The target, an HPt domain-containing protein from Shewanella, has this sequence: MQTTEKSKLPDGLARFWNDVCDQDIKFALEICTQYEDYIAAQLDQLEALVNNATNTKLNQQNIQLTEEILHKLTGSLALLGFDPQSHYLHELELKFSSKTTFLDQATFDNIQSQVRGVSTLIRQCCHLT

The starting design, a minibinder of 87 residues, has this one: SALEEALRRGRYSAELARAYDALSPEDQRRADRAFRRLVEDLRRRGFRVKGRGGSVRDLKDNPIAALIIRHEIERIRAERAAFNAAR

Co-folded model of the target and the binder:
């Protein structure tokens, strides 16, 4: 039964499991825990930039902070081998670095969906192994 | 102290610092090469990497990166131990 469970890994998880984790379940579980704590903290900070964007003195600072958080999330997803999600965040990072753009609720919801979607994939990997 | 600061930042940062400092200079260079390969891989895949990190000591406070490099350091130590036991 173990062989059958390994063969069911989605292609998006194969890179994480084989290349990042080197099939080390203890390490995969450590990544899972740390990733969830990390993205929770980053998403809380990012959400505050949506809800507190009314301060006119901080508009350009809020754009810079948004870019910095996106850069951190992009890097973390890329290190973990989740290229589609990291490329989505990278394109957003570039938009904030190139233009004066406020973080709206819809964009935040999409960012949250992407990074939480990765958490679901990592949990699937740890459950199947 | 530096250790107390690392413990406040998180368990994994303190573990990385201890693991790296325990390596011989030769094995520290191996860990630094592994870190540089991660940076080069990110750049090859089109991602922006701020700074010029040439050493594990240059690693910014990022728990995911710290876990990955600590895991690589553990691999280096295991290879060294296996080699020594075989001789």
């Amino acid at each position: 039964m173990q062989t059958t469970e390994k063969s069911k890994l989605p292609d998006g998880l194969a890179r994480f499991w084989n290349d990042v984790c080197d099939q080390d379940i203890k390490f995969a579980l450590e990544i899972c825990t740390q990733y969830e704590d990390y993205i929770a903290a980053q998403l809380d900070q990012l959400e505050a930039l949506v809800n507190n964007a009314t301060n006119t003195k901080l508009n350009q600072q809020n754009i810079q902070l948004t870019e910095e958080i996106l850069h951190k999330l992009t890097g973390s997803l890329a290190l973990l081998g989740f290229d589609p999600q990291s490329h989505y965040l990278h394109e957003l990072e570039l938009k904030f670095s190139s233009k004066t753009t406020f973080l709206d609720q819809a964009t935040f919801d999409n960012i949250q969906s992407q990074v939480r979607g990765v958490s679901t994939l990592i949990r699937q990997c740890c459950h199947l192994t | 102290s530096a250790l107390e600061e690392a413990l406040r930042r998180g368990r994994y940062s303190a573990e990385l610092a201890r693991a790296y400092d325990a390596l011989s200079p030769e094995d520290q260079r191996r860990a630094d090469r592994a870190f540089r390969r991660l940076v080069e891989d990110l750049r090859r895949r089109g991602f922006r990497v701020k700074g010029r990190g040439g050493s594990v000591r240059d690693l910014k406070d990022n728990p995911i990166a710290a876990l990955i490099i600590r895991h690589e350091i553990e691999r280096i130590r295991a290879e060294r131990a296996a080699f020594n036991a075989a001789r």

The site is largely helical. Binder helix 2 lays Leu38 and Leu42 against target Leu79, while its Arg45 pairs with target Asp83. In the following loop, binder Phe47 settles among target Thr74, Ala78, Ser86, His87 and His90. Binder helix 3 covers a mostly nonpolar stretch with Ile64, Leu67 and Ile68, and its Arg70 and Arg75 form salt bridges with target Glu30 and Asp22. All structures and outcomes here are computed predictions, untested by experiment. Mutations always refer to the binder and are made on the baseline, the best design so far.

The first design combines R45Q, P63L and L67I, and its predicted hold on the target is far weaker. Binder Gln45 can hydrogen-bond to target Asp83 and His87, but it has no charge for a salt bridge and misses arginine's bond to the target Ala78 backbone. In helix 3, binder Leu63 gives up target Tyr38, and Ile67 trades target Glu30 and Ile31 for Phe27. Either helix could be responsible.

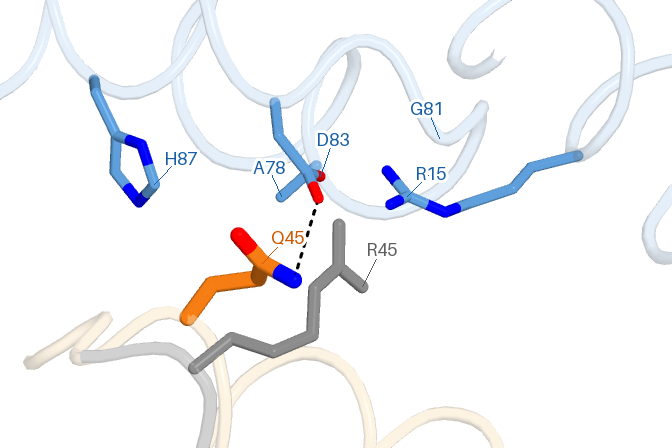
R45Q is shown with the old side chain in gray, the new one in orange, and target Arg15, Ala78, Asp83 and His87 in blue. Throughout, dashed lines are the polar contacts of just the one model drawn; the description keeps to bonds found in a majority of the models.

With R11N, F47L and L67V, predicted affinity declines from the baseline. Binder Leu47 still meets target Thr74 and His90 but no longer Ala78, Ser86 or His87, suggesting that this surface suits a broad, flat ring. The shorter binder Val67 loses target Ile31. Binder position 11 has no stable contact before or after.

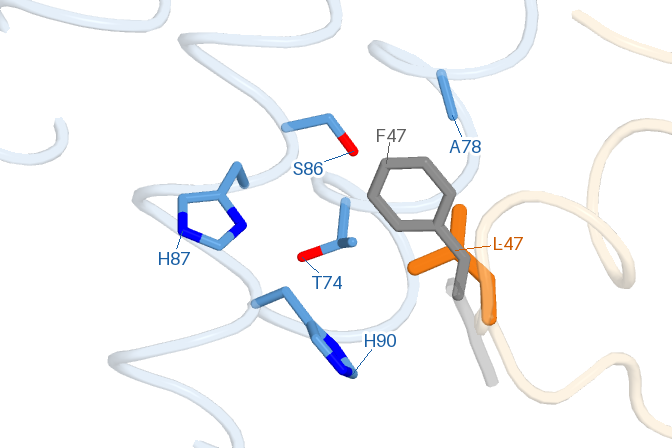
F47L is shown among target Thr74, Ala78, Ser86, His87 and His90.

Adding A65F, H71R and E74D is expected to make binding little different, so the baseline stands. Binder Phe65 gains packing against target Leu79. Binder Arg71 keeps histidine's contact with target Phe27, drops Asp24, and hydrogen-bonds to the target backbone at Val20 and Cys21. Binder position 74 stays out of contact. New interactions need not add up to a net gain.

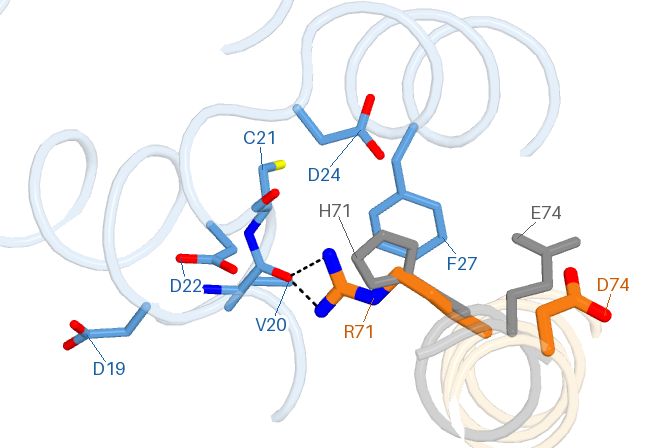
H71R and E74D are shown with target Val20, Cys21, Asp24 and Phe27.

The Y12Q, D41E, P63Q variant is predicted to bind far worse. Binder Gln12 swaps packing on target Gln34 for a hydrogen bond, Glu41 gains a salt bridge with target Arg15, and Gln63 still meets target Tyr38. Binder Ile64 does lose target Tyr35, but the contacts hardly explain so large a drop. Perhaps the rigid proline helps position the start of helix 3.

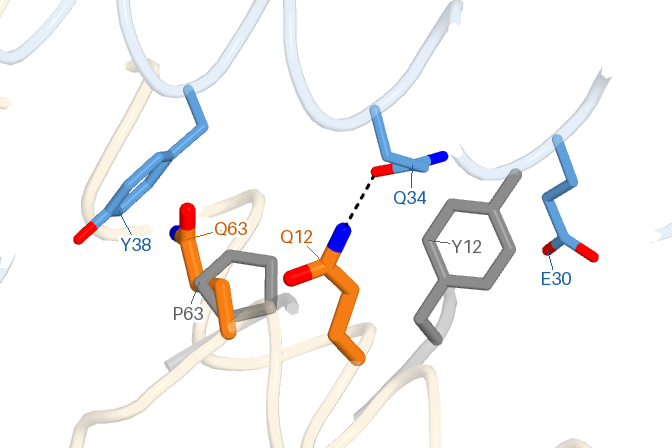
P63Q and Y12Q are shown with target Glu30, Gln34 and Tyr38.

As for L42K, N62A and I64V, modelled binding ends up far worse. Binder Leu42 rests on target Ala78 and Leu79, a nonpolar patch ill suited to a charge, and the lysine that replaces it only grazes target Gly75. Binder Val64, a carbon smaller than isoleucine, loses target Tyr35, while position 62 remains marginal. Lost hydrophobic packing is a likely cause.

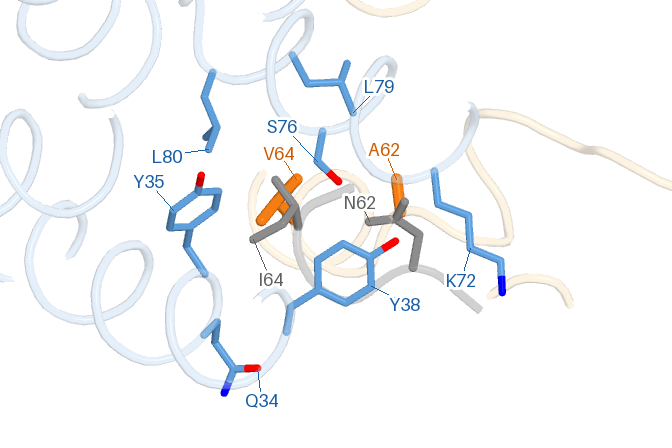
I64V and N62A are shown near target Tyr35, Tyr38, Ser76, Leu79 and Leu80.

In the R9I, Y12L, K50R, K60E variant, the predicted hold on the target is stronger. Binder Arg50 lies against target His71, as lysine did, and its broad guanidinium group adds salt bridges to target Glu67 and Glu93. In helix 1, binder Ile9 now meets target Tyr38 and Glu5 reaches target Ala41, although Leu12 lets go of target Gln34. Binder Glu60 only brushes target His71. The new charge pairing and packing may both contribute, and all four mutations enter the baseline.

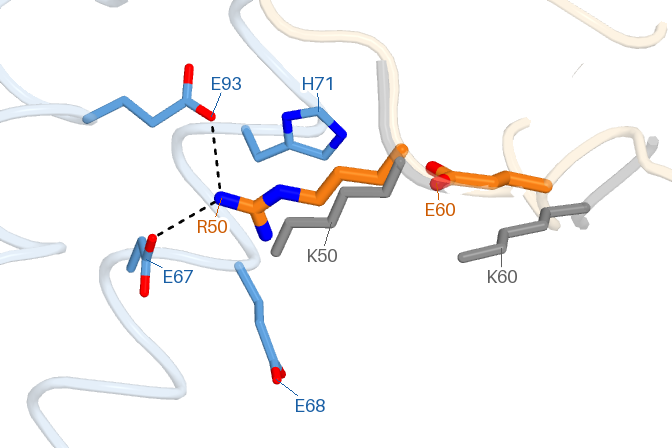
K50R and K60E are shown with target Glu67, Glu68, His71 and Glu93.

For E5Q, R45K, A65E and H71R, computed affinity falls below this new baseline. Binder Lys45 preserves the salt bridge with target Asp83 but not the bond to the Ala78 backbone, so charge alone reproduces only part of arginine's role. Binder Glu65 puts an acid against nonpolar target Leu79, and binder positions 5 and 9 both leave target Tyr38. Binder Arg71 again bonds to the target backbone.

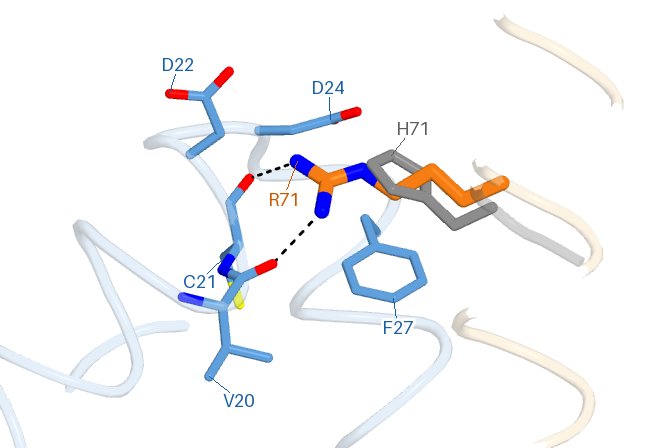
H71R is shown beside target Val20, Cys21, Asp22, Asp24 and Phe27.

Introducing R45M, R70I and R75L is expected to make binding far weaker. Each mutation exchanges an arginine for a nonpolar residue, removing the salt bridges with target Asp83, Glu30 and Asp22, respectively. None of the replacements packs firmly in return. Acidic surface groups have little to offer hydrophobic side chains.

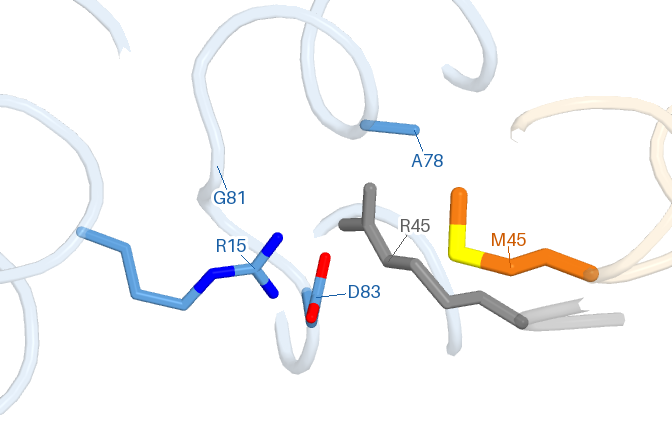
R45M is shown with target Arg15, Ala78, Gly81 and Asp83.

The R45A, D61E, R70S design binds far worse in the prediction. Binder Ala45 and Ser70 are short and uncharged, leaving target Asp83 and Glu30 without their partners, and binder position 61 stays out of contact. Since binder Arg75 is retained here, the result points toward Arg45, Arg70 or both.

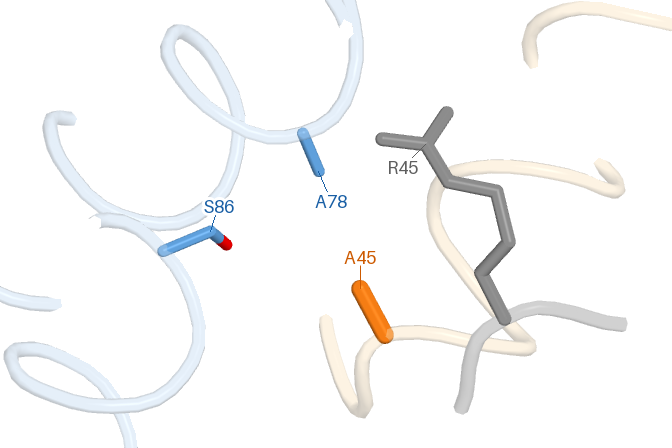
R45A is shown near target Ala78 and Ser86, with the old binder laid onto the new pose.

With R48N, R50T and R70N, the binder ends up with far poorer predicted binding. The binder loop loses its salt bridges with target Glu67 and Glu93, along with its packing against His90 and Leu94, and helix 3 again loses its pairing with target Glu30. Small polar side chains seem unable to stand in for arginine's reach and charge.

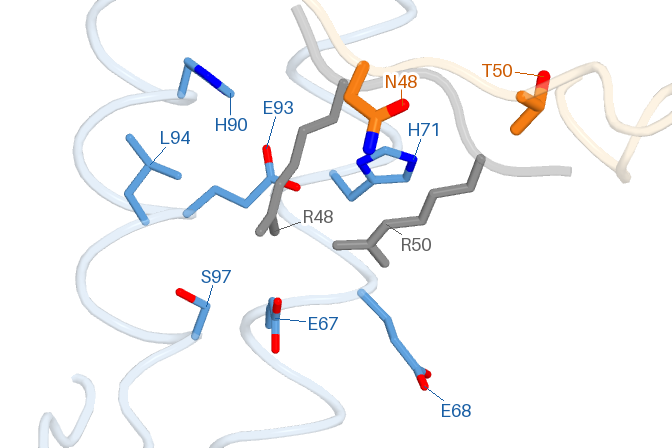
R48N and R50T are shown with target Glu67, His71, His90, Glu93 and Leu94.

In the R48Y, R50K, I64F, I68W variant, the modelled hold is weaker. Binder Phe64 extends its packing to target Ile31, Gln34 and Tyr38, while the bulky Trp68 shifts from target Val20 and Leu79 to Phe27. Neither Tyr48 nor Lys50 maintains the binder loop's salt bridges, a loss that may outweigh any benefit of the larger rings.

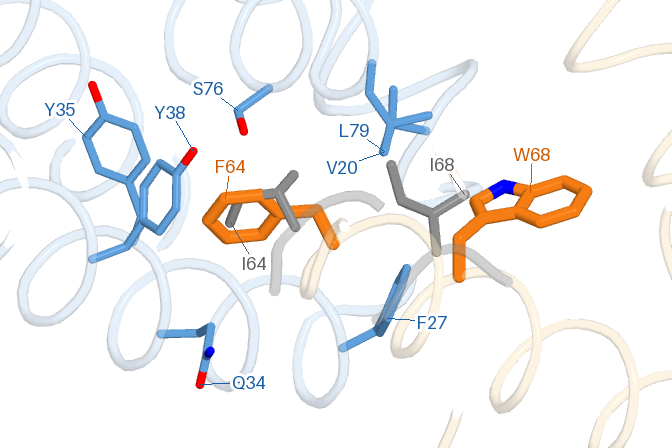
I64F and I68W are shown among target Val20, Phe27, Gln34, Tyr35, Tyr38 and Leu79.

Combining F47Y, I64L, A66F and H71N brings a decline in predicted affinity. Binder Tyr47 adds hydrogen bonds to target Asp83, Ser86 and His87 but loses His90. A hydroxyl must shed water to make such bonds, so the gain may be small. Binder Leu64 and Asn71 keep their predecessors' contacts, and Phe66 makes no lasting one. The cost may lie nearby, where binder Arg50 loses target Glu67 and Arg48 loses target Leu94.

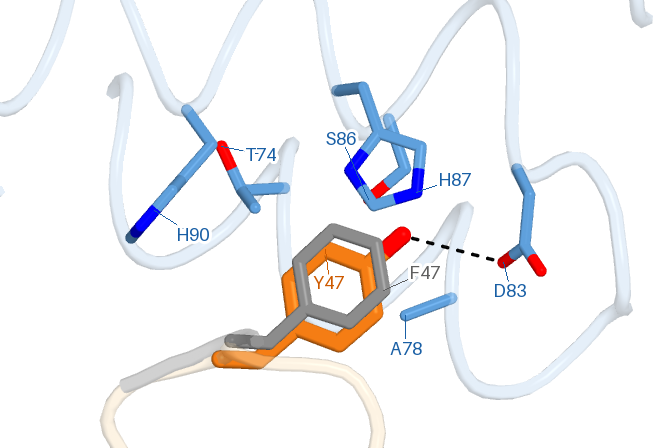
F47Y is shown among target Thr74, Ala78, Asp83, Ser86, His87 and His90.

Adding R45H, F47I and I68K is predicted to weaken binding greatly. Binder His45 touches target Ala78 without pairing with Asp83, and the branched Ile47 abandons the phenylalanine's site for target Gly75. Binder Lys68 bonds to the target Leu79 backbone but loses Val20 and brings charge into nonpolar surroundings.

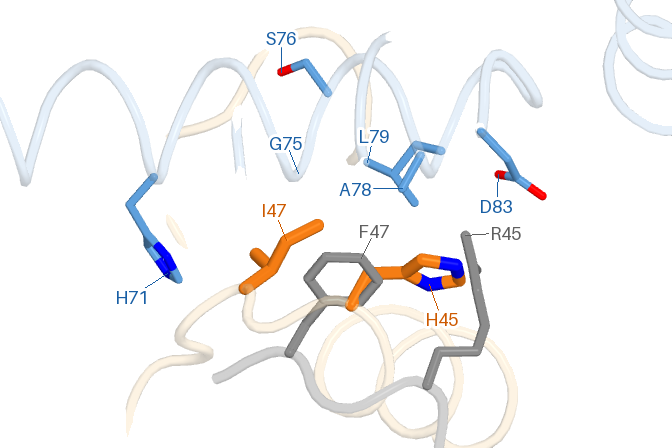
F47I and R45H are shown near target Gly75, Ala78 and Asp83, with the old binder laid onto the new pose.

The R50K, D61Q, H71F variant is computed to bind far worse. Binder Phe71 meets target Phe27 just as histidine does, and Gln61 makes no stable contact. The clearest change is at binder Lys50, which still rests on target His71 but pairs with neither Glu67 nor Glu93. This suggests a preference for arginine, although Lys50 also appears in a design with a milder decline and may not explain the whole drop.

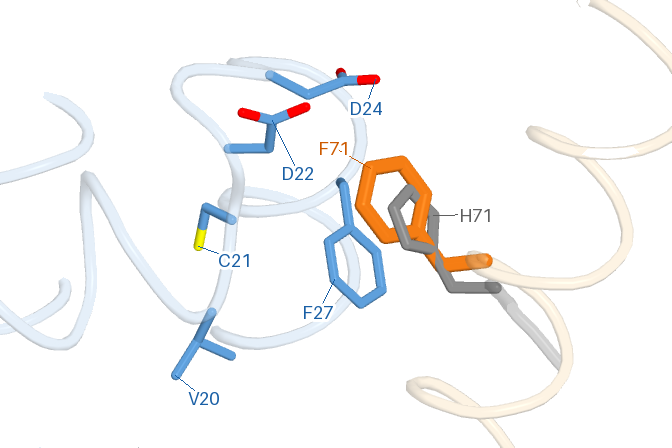
H71F is shown beside target Val20, Cys21, Asp22, Asp24 and Phe27.

As for E5R, L42G and I68W, predicted binding ends up far worse. Binder Arg5 finds a salt bridge with target Asp44 while leaving Tyr38 and Ala41. Glycine at binder position 42 removes the side chain that covers target Ala78 and Leu79, and may also loosen helix 2. Binder Trp68 keeps target Val20 but likewise loses Leu79.

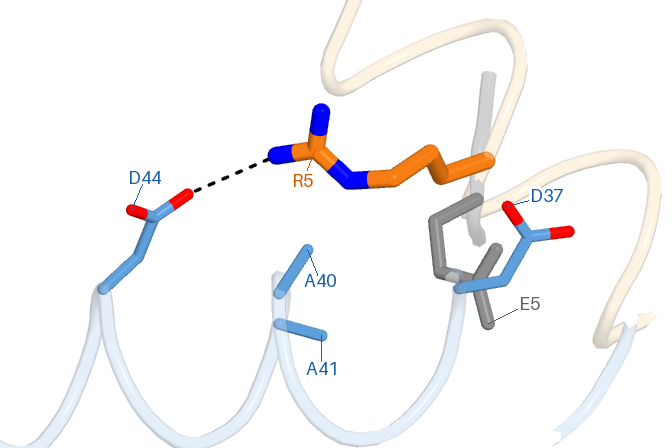
E5R is shown with target Asp37, Ala40, Ala41 and Asp44, with the old binder laid onto the new pose.

In the R8H, N62D, I68F, R70H design, the predicted hold is far weaker. The shorter, mostly neutral histidines forfeit the salt bridges from binder Arg8 to target Asp37 and from binder Arg70 to target Glu30. Binder Asp62 keeps the baseline's hydrogen bond to target Ser76. Binder Phe68 adds packing against target Phe27 and Leu80, which apparently does not compensate.

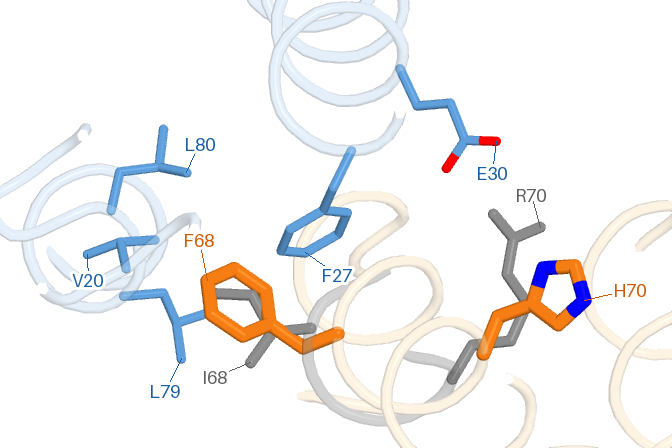
I68F and R70H are shown with target Val20, Phe27, Glu30, Leu79 and Leu80.

With S13K, G51V and H71R, predicted affinity improves, and all three mutations join the baseline. Where histidine only packs against target Phe27, binder Arg71 also meets target Cys21 and hydrogen-bonds to the backbone of Val20 and Cys21. Along the same helix, binder Ile64 gains target Ile31 and Leu67 gains target Phe27. Yet Arg71 makes the same bonds in earlier designs that do not improve, so it cannot take sole credit. Binder Lys13 and Val51 have no stable target contacts but could act through the binder's shape.

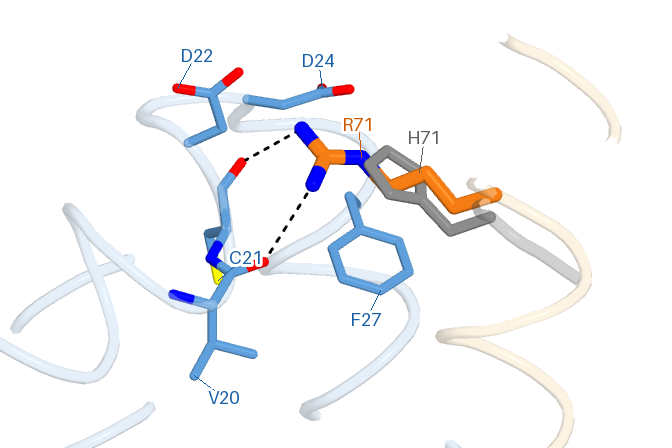
H71R is shown with target Val20, Cys21, Asp22, Asp24 and Phe27.

Adding F47R, P63L, L67Y and R75K is expected to make binding far weaker. Binder Arg47 reaches target Ser86 and His90 but gives up Thr74, Ala78 and His87. Binder Tyr67 gains a hydrogen bond to target Gln34 and loses Phe27, while Leu63 and Lys75 keep their target partners, Tyr38 and Asp22. Losing the ring at binder position 47 is a plausible cause, as is losing the proline.

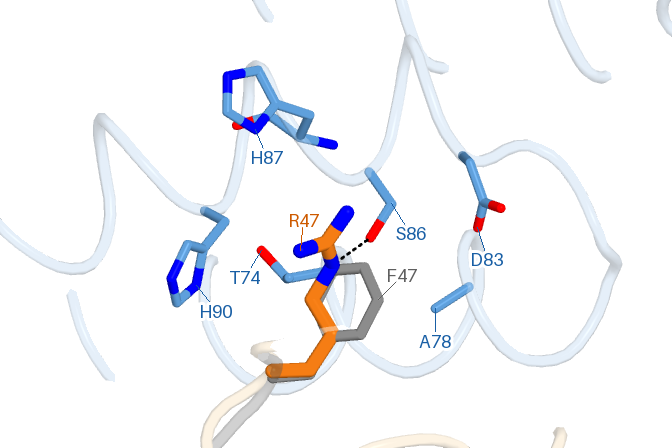
F47R is shown among target Thr74, Ala78, Asp83, Ser86, His87 and His90.

The best design overall thus carries R9I, Y12L, S13K, K50R, G51V, K60E and H71R. Its interface is modelled with confidence, and it is predicted to bind far better than the starting design.

Its sequence is: SALEEALRIGRLKAELARAYDALSPEDQRRADRAFRRLVEDLRRRGFRVRVRGGSVRDLEDNPIAALIIRREIERIRAERAAFNAAR

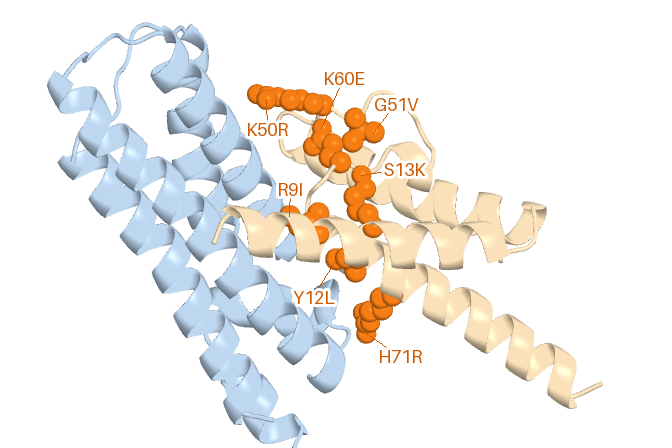
The whole final complex is shown with the target in pale blue, the binder in pale orange, and side chains that differ from the start as orange spheres.

Against this target, the predictions favor close nonpolar packing bordered by arginines, though mutations tested in groups leave each position's share an inference. The binder's packing comes from Phe47 between target Thr74, Ala78 and His90, from Leu38, Leu42, Ile64 and Ile68 around target Leu79, from Leu67 against target Phe27 and Ile31, and from Ile9 and Pro63 against target Tyr38. Binder arginines at 8, 45, 48, 50, 70 and 75 pair with the target's acids (Asp37, Asp83, Glu67, Glu93, Glu30 and Asp22), and another at 71 reaches the target backbone at Val20 and Cys21.

The predictions disfavor designs that neutralize the salt-bridging arginines, or even substitute lysine at binder position 45 or 50. They also disfavor those that replace binder Phe47 or Pro63, put glycine or lysine at 42, or bring lysine or a large ring to 68. An added contact in one place is no assurance of better predicted binding when an established one is lost elsewhere.